# Fitting an antibody to PRTRC system protein C

The binder covers a long loop and a neighbouring helix on PRTRC system protein C from Bacteroides. It is an antibody Fv, with residues numbered sequentially along each chain. Every structure and outcome here is computed, and none comes from a binding measurement.

Target: MALECTNLERVFKYKDTILSDPNPALSADEVLLFYSNHYPELTTSSIKSEISEEGKMVFTFQTTIGTKG

Starting design: VH: QVQLVQSGAEVKKPGSSVKVSCKASGGTLRFSSDSWVRQAPGQGLEWMGGILFLFGVANYAQKFQGRVTITADESTSTAYMELSSLRSEDTAVYYCAREKPEPSSSGRHAVFFLEIWGQGTTVTVSS VL: QSALTQPASVSASPGQSITISCTGTSSDVGYYNYVSWYQQHPGKAPKLLIFDNSRRPSGVSHRFSGSKSGNTASLTISGLQAEDEADYYCSSELPYFQFVFGTGTKVTVL

The predicted pose of the binder on its target:
């Protein structure tokens, strides 16, 4: 059983906007759902993940309309 | 427009518990988050904790960890704050407040602040 | 998380300007932290005056302005009026939708 690495600080992004992490117990998909009410275009978004040079887990929400990352 | 209406004043004995309600009127706020803030007589504002309605997940200030429980009933648009093992220093006005996200002026961050406040609930703890 | 530091009181005559400081650390009043200010009259709930360090919500007088430099945020009230006599609190957003408040400042109009 693979354990997720949950000790990394998470950063959420949409376009050029950094979005606060609402709660560490939420998955990235749950965070996306939360923000979709405030940014309705996120309803059809995908999530890109990577580790930054500072060692943070970066989740980028990308809309189907072509948000360039 | 949304208003937050809190339950009425309470007088409690030490060692008991109090549960304060905060009902949002004027809409269903499924994607909202609320904070609870208290203010003892003559003292400043003190953040106690908050909750996300959609997921029912709460966070608490370390000072209140283990004594405060914040819950929500999405179907009635009501949040609840329960404080247990009451002491005289818990005498205070308890506020609920609705958080609002807004893009920062640079557009690089979402910022959160407490836009809408309930009227406050006075809780008096005395023997 | 410790409360943000504010002066306990500030007073001035009508028409003057005052500035209230709100000092924290790089972890609560830093580059990535956004400060709000709240006004509270006696017996009333707090009211939002400033968010995002310097922005005013609709309906708040232009006499209120905010700024942040280093680890200190500032609220300036210009053209002081009797109704500005109140308590003022700064607040900063912390991770996971947590908040911290300043110690509060009582403004007295002489």
């Amino acid at each position: 059983m693979a354990l997720e690495c949950t000790n990394l600080e998470r950063v959420f992004k949409y376009k050029d906007t950094i979005l606060s992490d609402p709660n560490p117990a939420l998955s990235a998909d749950e965070v996306l759902l939360f923000y979709s009410n405030h940014y309705p275009e996120l309803t059809t978004s995908s999530i890109k993940s990577e580790i930054s040079e500072e060692g943070k887990m970066v989740f980028t929400f990308q809309t189907t309309i072509g948000t360039k990352g | 427009q949304v208003q937050l209406v809190q339950s009425g004043a309470e007088v409690k004995k030490p060692g008991s518990s109090v549960k304060v309600s905060c009902k949002a009127s004027g809409g269903t706020l499924r994607f909202s988050s609320d904070s609870w803030v208290r203010q003892a007589p003559g003292q400043g504002l003190e953040w106690m904790g908050g909750i996300l309605f959609l997921f029912g997940v709460a966070n608490y200030a370390q000072k209140f960890q283990g004594r405060v429980t914040i819950t929500a009933d999405e179907s009635t648009s009501t949040a609840y704050m329960e404080l247990s093992s009451l002491r005289s220093e818990d005498t205070a006005v308890y506020y609920c407040a609705r958080e609002k996200p807004e893009p920062s002026s640079s557009g690089r961050h979402a910022v959160f602040f407490l836009e809408i406040w309930g009227q406050g609930t006075t809780v008096t703890v005395s023997s | 998380q410790s409360a943000l530091t504010q002066p306990a009181s500030v007073s001035a005559s009508p028409g003057q300007s005052i500035t209230i400081s709100c000092t924290g650390t790089s972890s609560d009043v830093g580059y990535y932290n956004y400060v709000s200010w709240y006004q509270q009259h006696p017996g009333k709930a707090p009211k939002l005056l400033i968010f995002d360090n310097s922005r005013r919500p609709s309906g708040v007088s232009h006499r209120f302005s905010g700024s942040k430099s280093g680890n200190t945020a500032s609220l300036t009230i210009s053209g002081l009026q009797a109704e500005d006599e109140a308590d003022y609190y700064c607040s900063s957003e912390l991770p996971y939708f947590q908040f911290v408040f300043g110690t509060g400042t009582k403004v007295t109009v002489l």

At the start, CDR-H3 pairs its backbone with target I18, and CDR-L3 does the same with target D21. Hydrophobic side chains from CDR-H1 and CDR-H2 lie against the helix at target L33, F34 and N37. Each mutant is made from, and compared with, the best design so far, called the baseline.

## 1. Heavy A58V

What does a branched side chain do at this CDR-H2 position?

Result: The predicted effect is neutral, so the baseline stays. Alanine only grazes target N23, while valine hydrogen-bonds to it through the backbone. Heavy L54 also reaches target F34, with no net benefit.

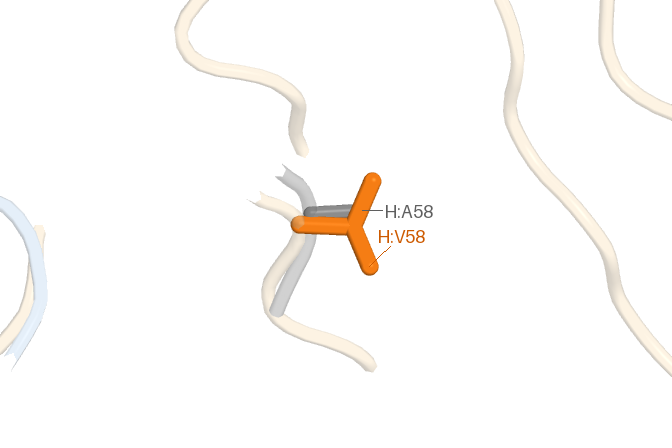
Heavy A58V, old side chain gray and new orange, with no target residue (blue in other close-ups) near enough to draw. Here and below, any dashes link polar atoms that lie close in one sampled model; only those that persist from model to model count as bonds in the text.

## 2. Light Y96F

What happens when this CDR-L3 ring loses its hydroxyl?

Result: The predicted effect is neutral, and tyrosine stays. Both residues pair backbones with target D21 and lie along target D21 to P24, suggesting that the hydroxyl adds little.

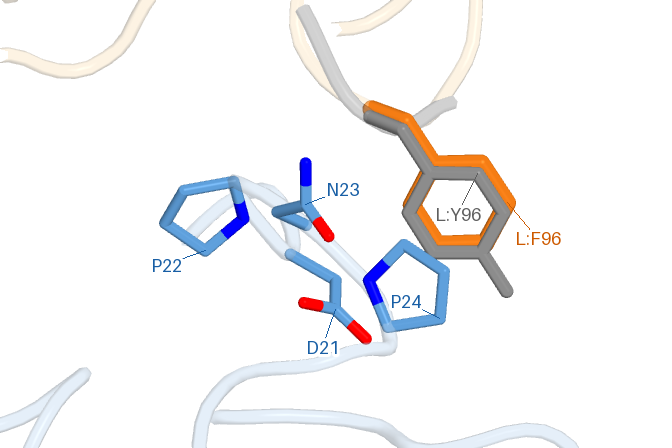
Light Y96F beside target D21, P22, N23 and P24.

## 3. Heavy L52I and heavy A110T

How do two beta-branched residues fare in CDR-H2 and CDR-H3?

Result: The predicted effect is positive, and both mutations join the baseline. Heavy I52 touches target P22 and F34, as leucine does. Heavy T110 keeps alanine's backbone pairing with target I18 and its contact with target L19, and adds hydrogen bonds to the side chain and backbone of target S20.

Nearby, heavy L54 gains target F34 and heavy F55 loses target L26. A small hydroxyl-bearing residue plausibly suits the loop's polar groups, but neither mutation can be credited alone.

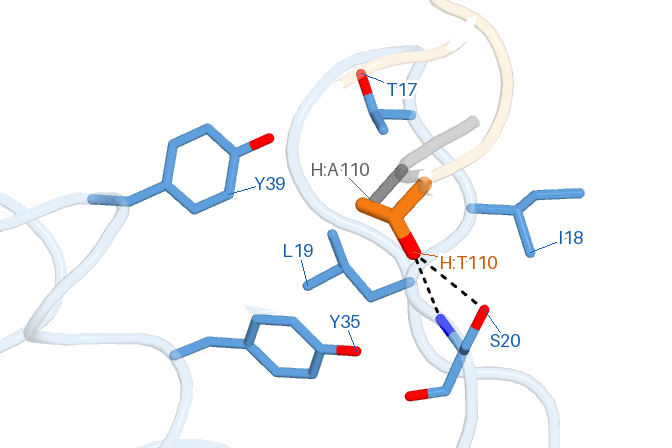
Heavy A110T with target T17 to S20, Y35 and Y39.

## 4. Heavy F31Y

What follows from adding a hydroxyl to this CDR-H1 ring?

Result: With a neutral predicted effect, the mutation is left out. Either ring rests against target L33 and N37, and the hydroxyl finds no hydrogen-bond partner on the helix.

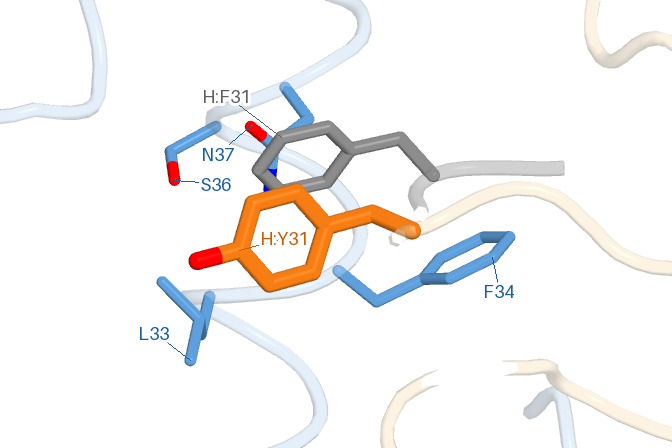
Heavy F31Y beside target L33, F34, S36 and N37.

## 5. Heavy G107Q

How does CDR-H3 respond to a long polar residue in place of glycine?

Result: The predicted effect is neutral, and glycine remains. Its backbone hydrogen bond to target T17 is absent in the mutant, where glutamine has no lasting contact. That bond appears dispensable.

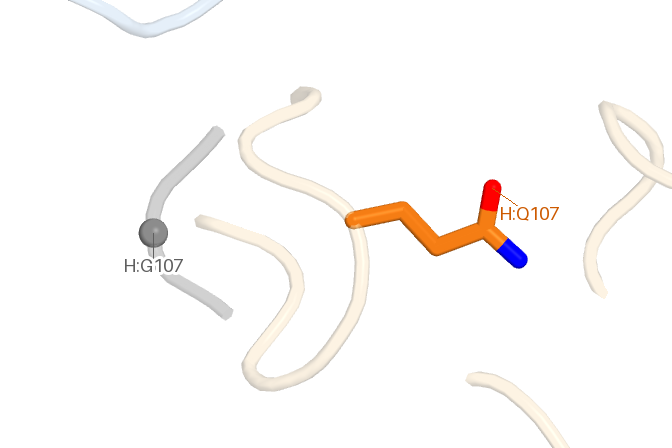
Heavy G107Q, with the old binder overlaid on the new pose and no target residue in range.

## 6. Heavy L54R and light F97W

What comes of a charge in CDR-H2 and a larger ring in CDR-L3?

Result: The predicted effect is negative, and both are discarded. Heavy L54 sits against target L33 and F34, whereas arginine merely brushes L33. Light W97 retains the contacts with target P22 and F34 and adds a hydrogen bond to target S20, but heavy F112 loses target S20 and light Y96 loses target P22.

Charge beside a hydrophobic patch or crowding by tryptophan could be responsible; this mutant cannot separate them.

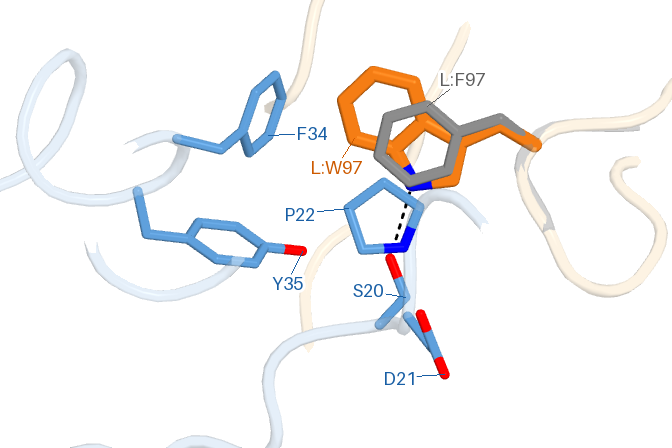
Light F97W with target S20, D21, P22, F34 and Y35.

## 7. Heavy V57S and heavy T110I

What if one position becomes polar while another becomes hydrophobic?

Result: Together they have a neutral predicted effect, and neither is kept. Serine largely gives up valine's contacts with target N23 and L26. Isoleucine loses threonine's hydrogen bonds to target I18 and S20, instead resting against target T17, L19 and Y39. The new packing may offset those losses.

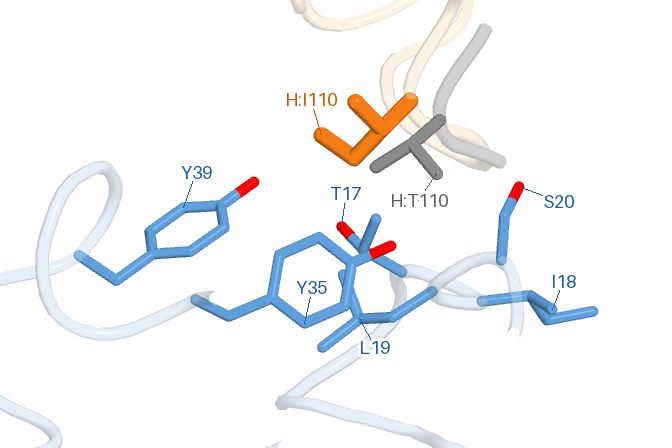
Heavy T110I with target T17 to S20, Y35 and Y39.

## 8. Heavy G107T

How does a short, branched residue compare with glycine here?

Result: The predicted effect is neutral, leaving the baseline unchanged. Threonine loses the backbone bond to target T17 and forms no stable replacement, again suggesting that little depends on it.

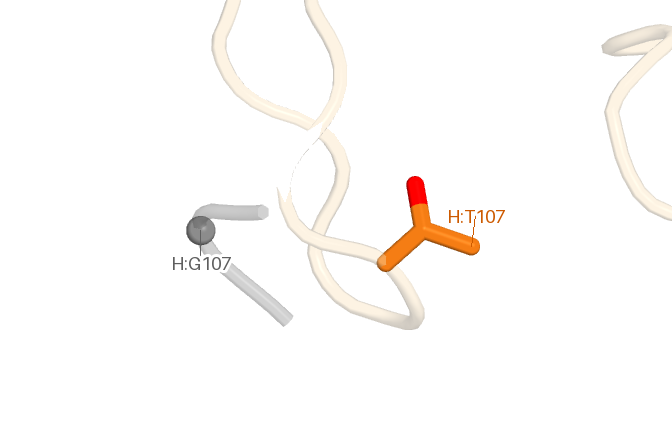
Heavy G107T, with the old binder overlaid on the new pose and no target residue in range.

## 9. Heavy R108K

What does exchanging one basic residue for another do in CDR-H3?

Result: The exchange is predicted to be neutral, so arginine stays. Both residues bond to target I18 backbone to backbone, which requires no particular charged group.

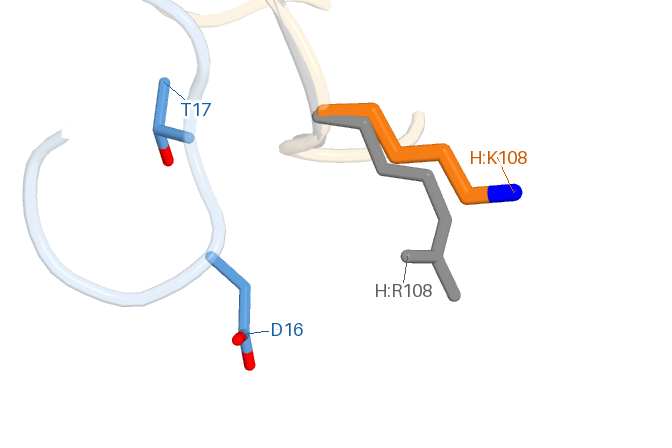
Heavy R108K near target D16 and T17.

## 10. Light F97L

What happens when this CDR-L3 ring gives way to a smaller aliphatic side chain?

Result: The predicted effect is positive, and light L97 enters the baseline. Phenylalanine touches target P22 and F34, while leucine touches only P22. Heavy F55 regains target L26 and heavy L54 loses target F34, but those shifts also occur in neutral mutants. Leucine may fit more comfortably, though the contacts do not explain the gain.

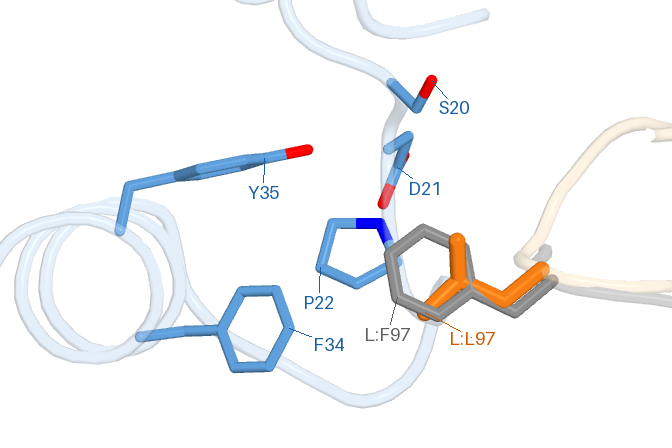
Light F97L with target S20, D21, P22, F34 and Y35.

## 11. Heavy F55Y

How does a hydroxyl on this CDR-H2 ring affect the design?

Result: Its predicted effect is neutral, and phenylalanine is retained. Tyrosine still lies against target L26 and E30 and bonds to the backbone of E30, but loses target L33. The trade seems even.

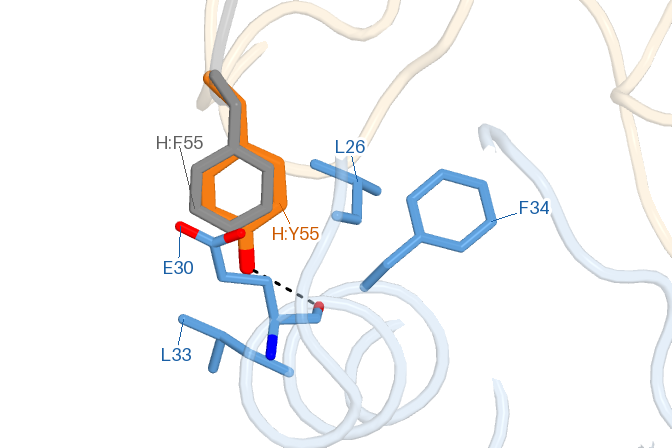
Heavy F55Y beside target L26, E30, L33 and F34.

## 12. Heavy L54F

What does an aromatic ring do in place of this CDR-H2 leucine?

Result: A positive predicted effect brings heavy F54 into the baseline. Leucine touches target L33, yet phenylalanine has no persistent target contact. The gains lie elsewhere: heavy L29 meets target N37, and heavy F31 and light L97 both reach target F34. The ring may act indirectly, by changing how the loops settle on the helix.

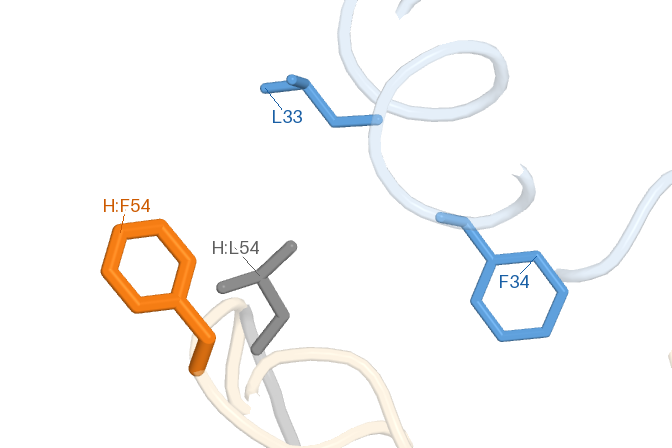
Heavy L54F near target L33 and F34.

## 13. Heavy P103T

What follows when a CDR-H3 proline becomes threonine?

Result: The predicted effect is positive, and the mutation is carried forward. Proline only skims target Y39, whereas threonine hydrogen-bonds to it. Heavy H109 also gains a bond to the backbone of target I18 and a contact with target S20. Threonine offers hydrogen-bond donors that proline lacks, and its freer backbone may help the loop adjust.

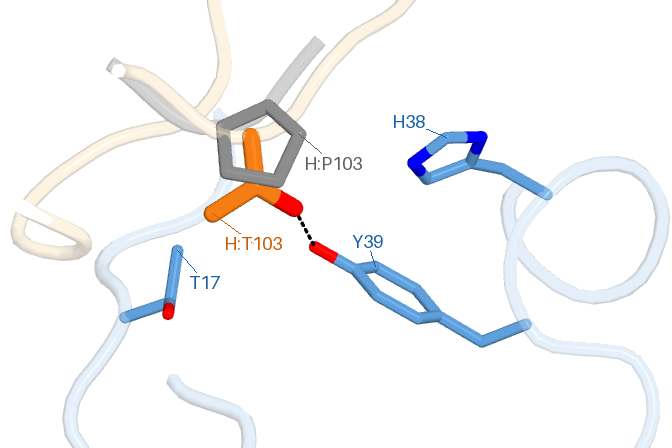
Heavy P103T with target T17, H38 and Y39.

## 14. Heavy G107Q

How does glutamine fare here with heavy T103 in the loop?

Result: The predicted effect is again neutral, and glycine stays. This time glutamine preserves the backbone bond to target T17, while heavy I52 loses target P22. The new side chain adds no contact.

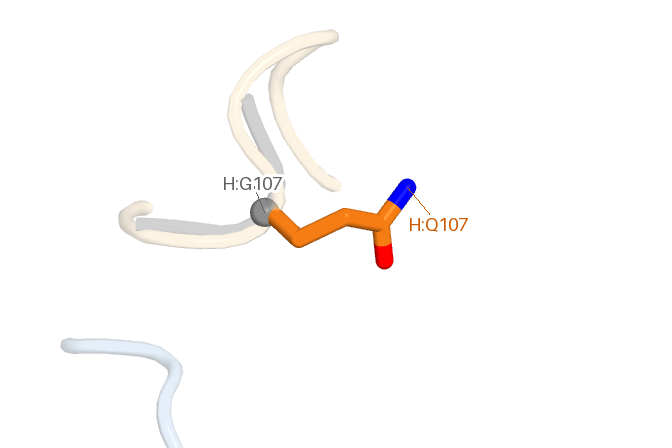
Heavy G107Q, with no target residue near enough to draw.

## 15. Heavy E102S and heavy R108I

What happens when CDR-H3 sheds two opposite charges?

Result: The pair is predicted to be neutral and is not adopted. Heavy position 102 hardly reaches target H38 with either residue, and heavy I108 maintains the backbone pairing with target I18. Neither charge appears central to the interface.

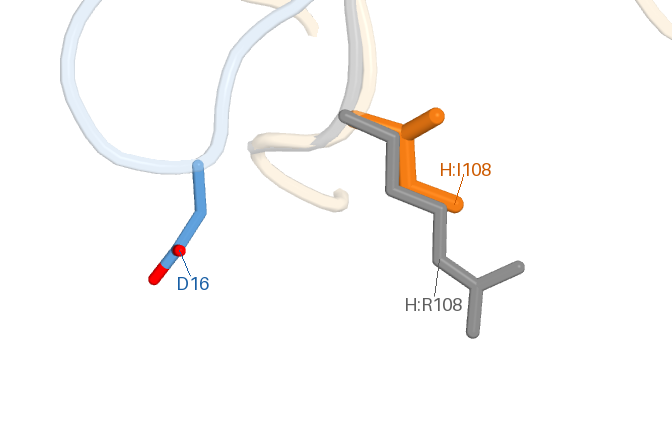
Heavy R108I near target D16.

## 16. Heavy L29M and light Y96F

What comes of a flexible methionine in CDR-H1 and one less hydroxyl in CDR-L3?

Result: The predicted effect is neutral, so the baseline holds. Methionine drops leucine's contact with target N37, apparently at little cost. Light F96 reproduces tyrosine's backbone bond to target D21 and its packing against target D21, N23 and P24.

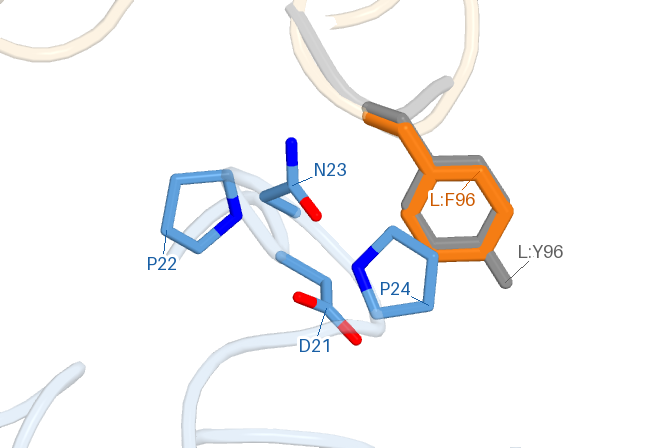
Light Y96F alongside target D21 to P24.

## 17. Heavy R108K

How does lysine compare with arginine on the present baseline?

Result: Once more the predicted effect is neutral, and arginine remains. The backbone pairing with target I18 persists, as it does with isoleucine.

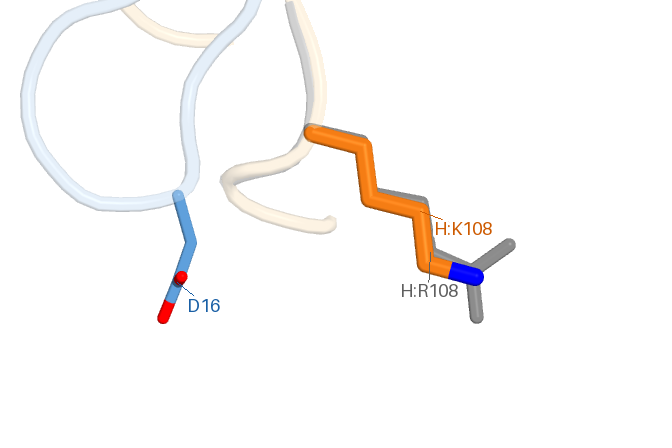
Heavy R108K near target D16.

## 18. Heavy S33I and heavy T110W

What do larger, more hydrophobic residues do in CDR-H1 and CDR-H3?

Result: The predicted effect is strongly negative, and both are rejected. Heavy I33 presses against target F34, which serine scarcely reaches. Heavy W110 keeps target I18 and L19, adds packing with target Y35, H38 and Y39, and hydrogen-bonds to Y39, but forfeits threonine's bonds to target S20.

Heavy L29, P101 and T103 also lose their contacts with target N37, H38 and Y39, respectively. The added bulk probably displaces these neighbours, though either mutation could be the cause.

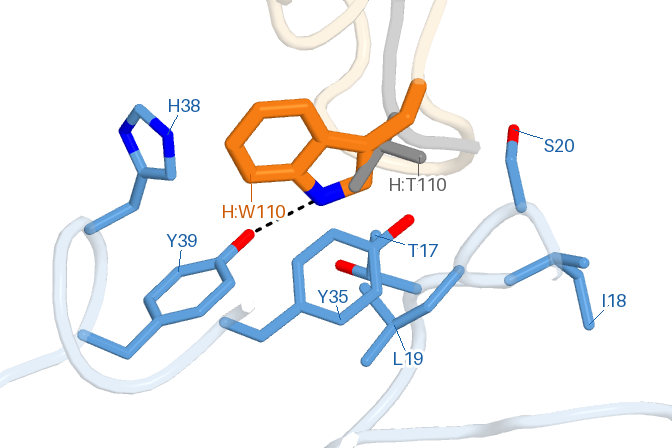
Heavy T110W with target T17 to S20, Y35, H38 and Y39.

## The final design

The best design is mutant 13, carrying heavy L52I, L54F, P103T and A110T with light F97L. Their combined predicted effect relative to the start is strongly positive, and the interface is modelled with confidence.

Final design: VH: QVQLVQSGAEVKKPGSSVKVSCKASGGTLRFSSDSWVRQAPGQGLEWMGGIIFFFGVANYAQKFQGRVTITADESTSTAYMELSSLRSEDTAVYYCAREKPETSSSGRHTVFFLEIWGQGTTVTVSS VL: QSALTQPASVSASPGQSITISCTGTSSDVGYYNYVSWYQQHPGKAPKLLIFDNSRRPSGVSHRFSGSKSGNTASLTISGLQAEDEADYYCSSELPYLQFVFGTGTKVTVL

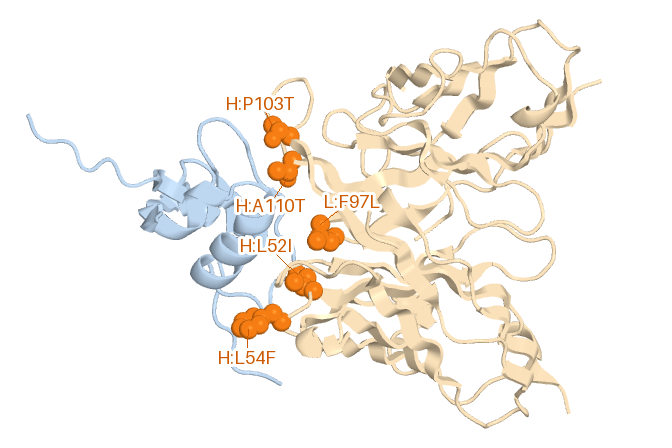
The final complex, with the target pale blue, the binder pale orange and side chains that differ from the start as orange spheres.

## What this target wants from a binder

Along the target's loop, the predictions favor backbone pairing: heavy R108 and T110 with target I18, and light Y96 with target D21. Side chains have some freedom here. Heavy 108 accepts lysine or isoleucine, neighbouring heavy 107 accepts glutamine or threonine, and light 96 accepts phenylalanine.

Around target S20 and Y39, they favor polar partners. Heavy T110 and light E93 bond to S20, and heavy T103 bonds to Y39. The case for threonine is clearest at heavy 103, since it arrives at heavy 110 alongside another mutation, and isoleucine is tolerated there in one combination.

Over target P22, L26, L33 and F34, they favor a hydrophobic cover, with aromatic rings at heavy 31, 55 and 112 and aliphatic residues at heavy 52, heavy 57 and light 97. Phenylalanine is preferred at heavy 54, apparently for its influence on other contacts.

The combinations to avoid are arginine at heavy 54 with tryptophan at light 97 and, above all, isoleucine at heavy 33 with tryptophan at heavy 110. In both, the mutant gains contacts at a bulky new residue while established ones disappear around it.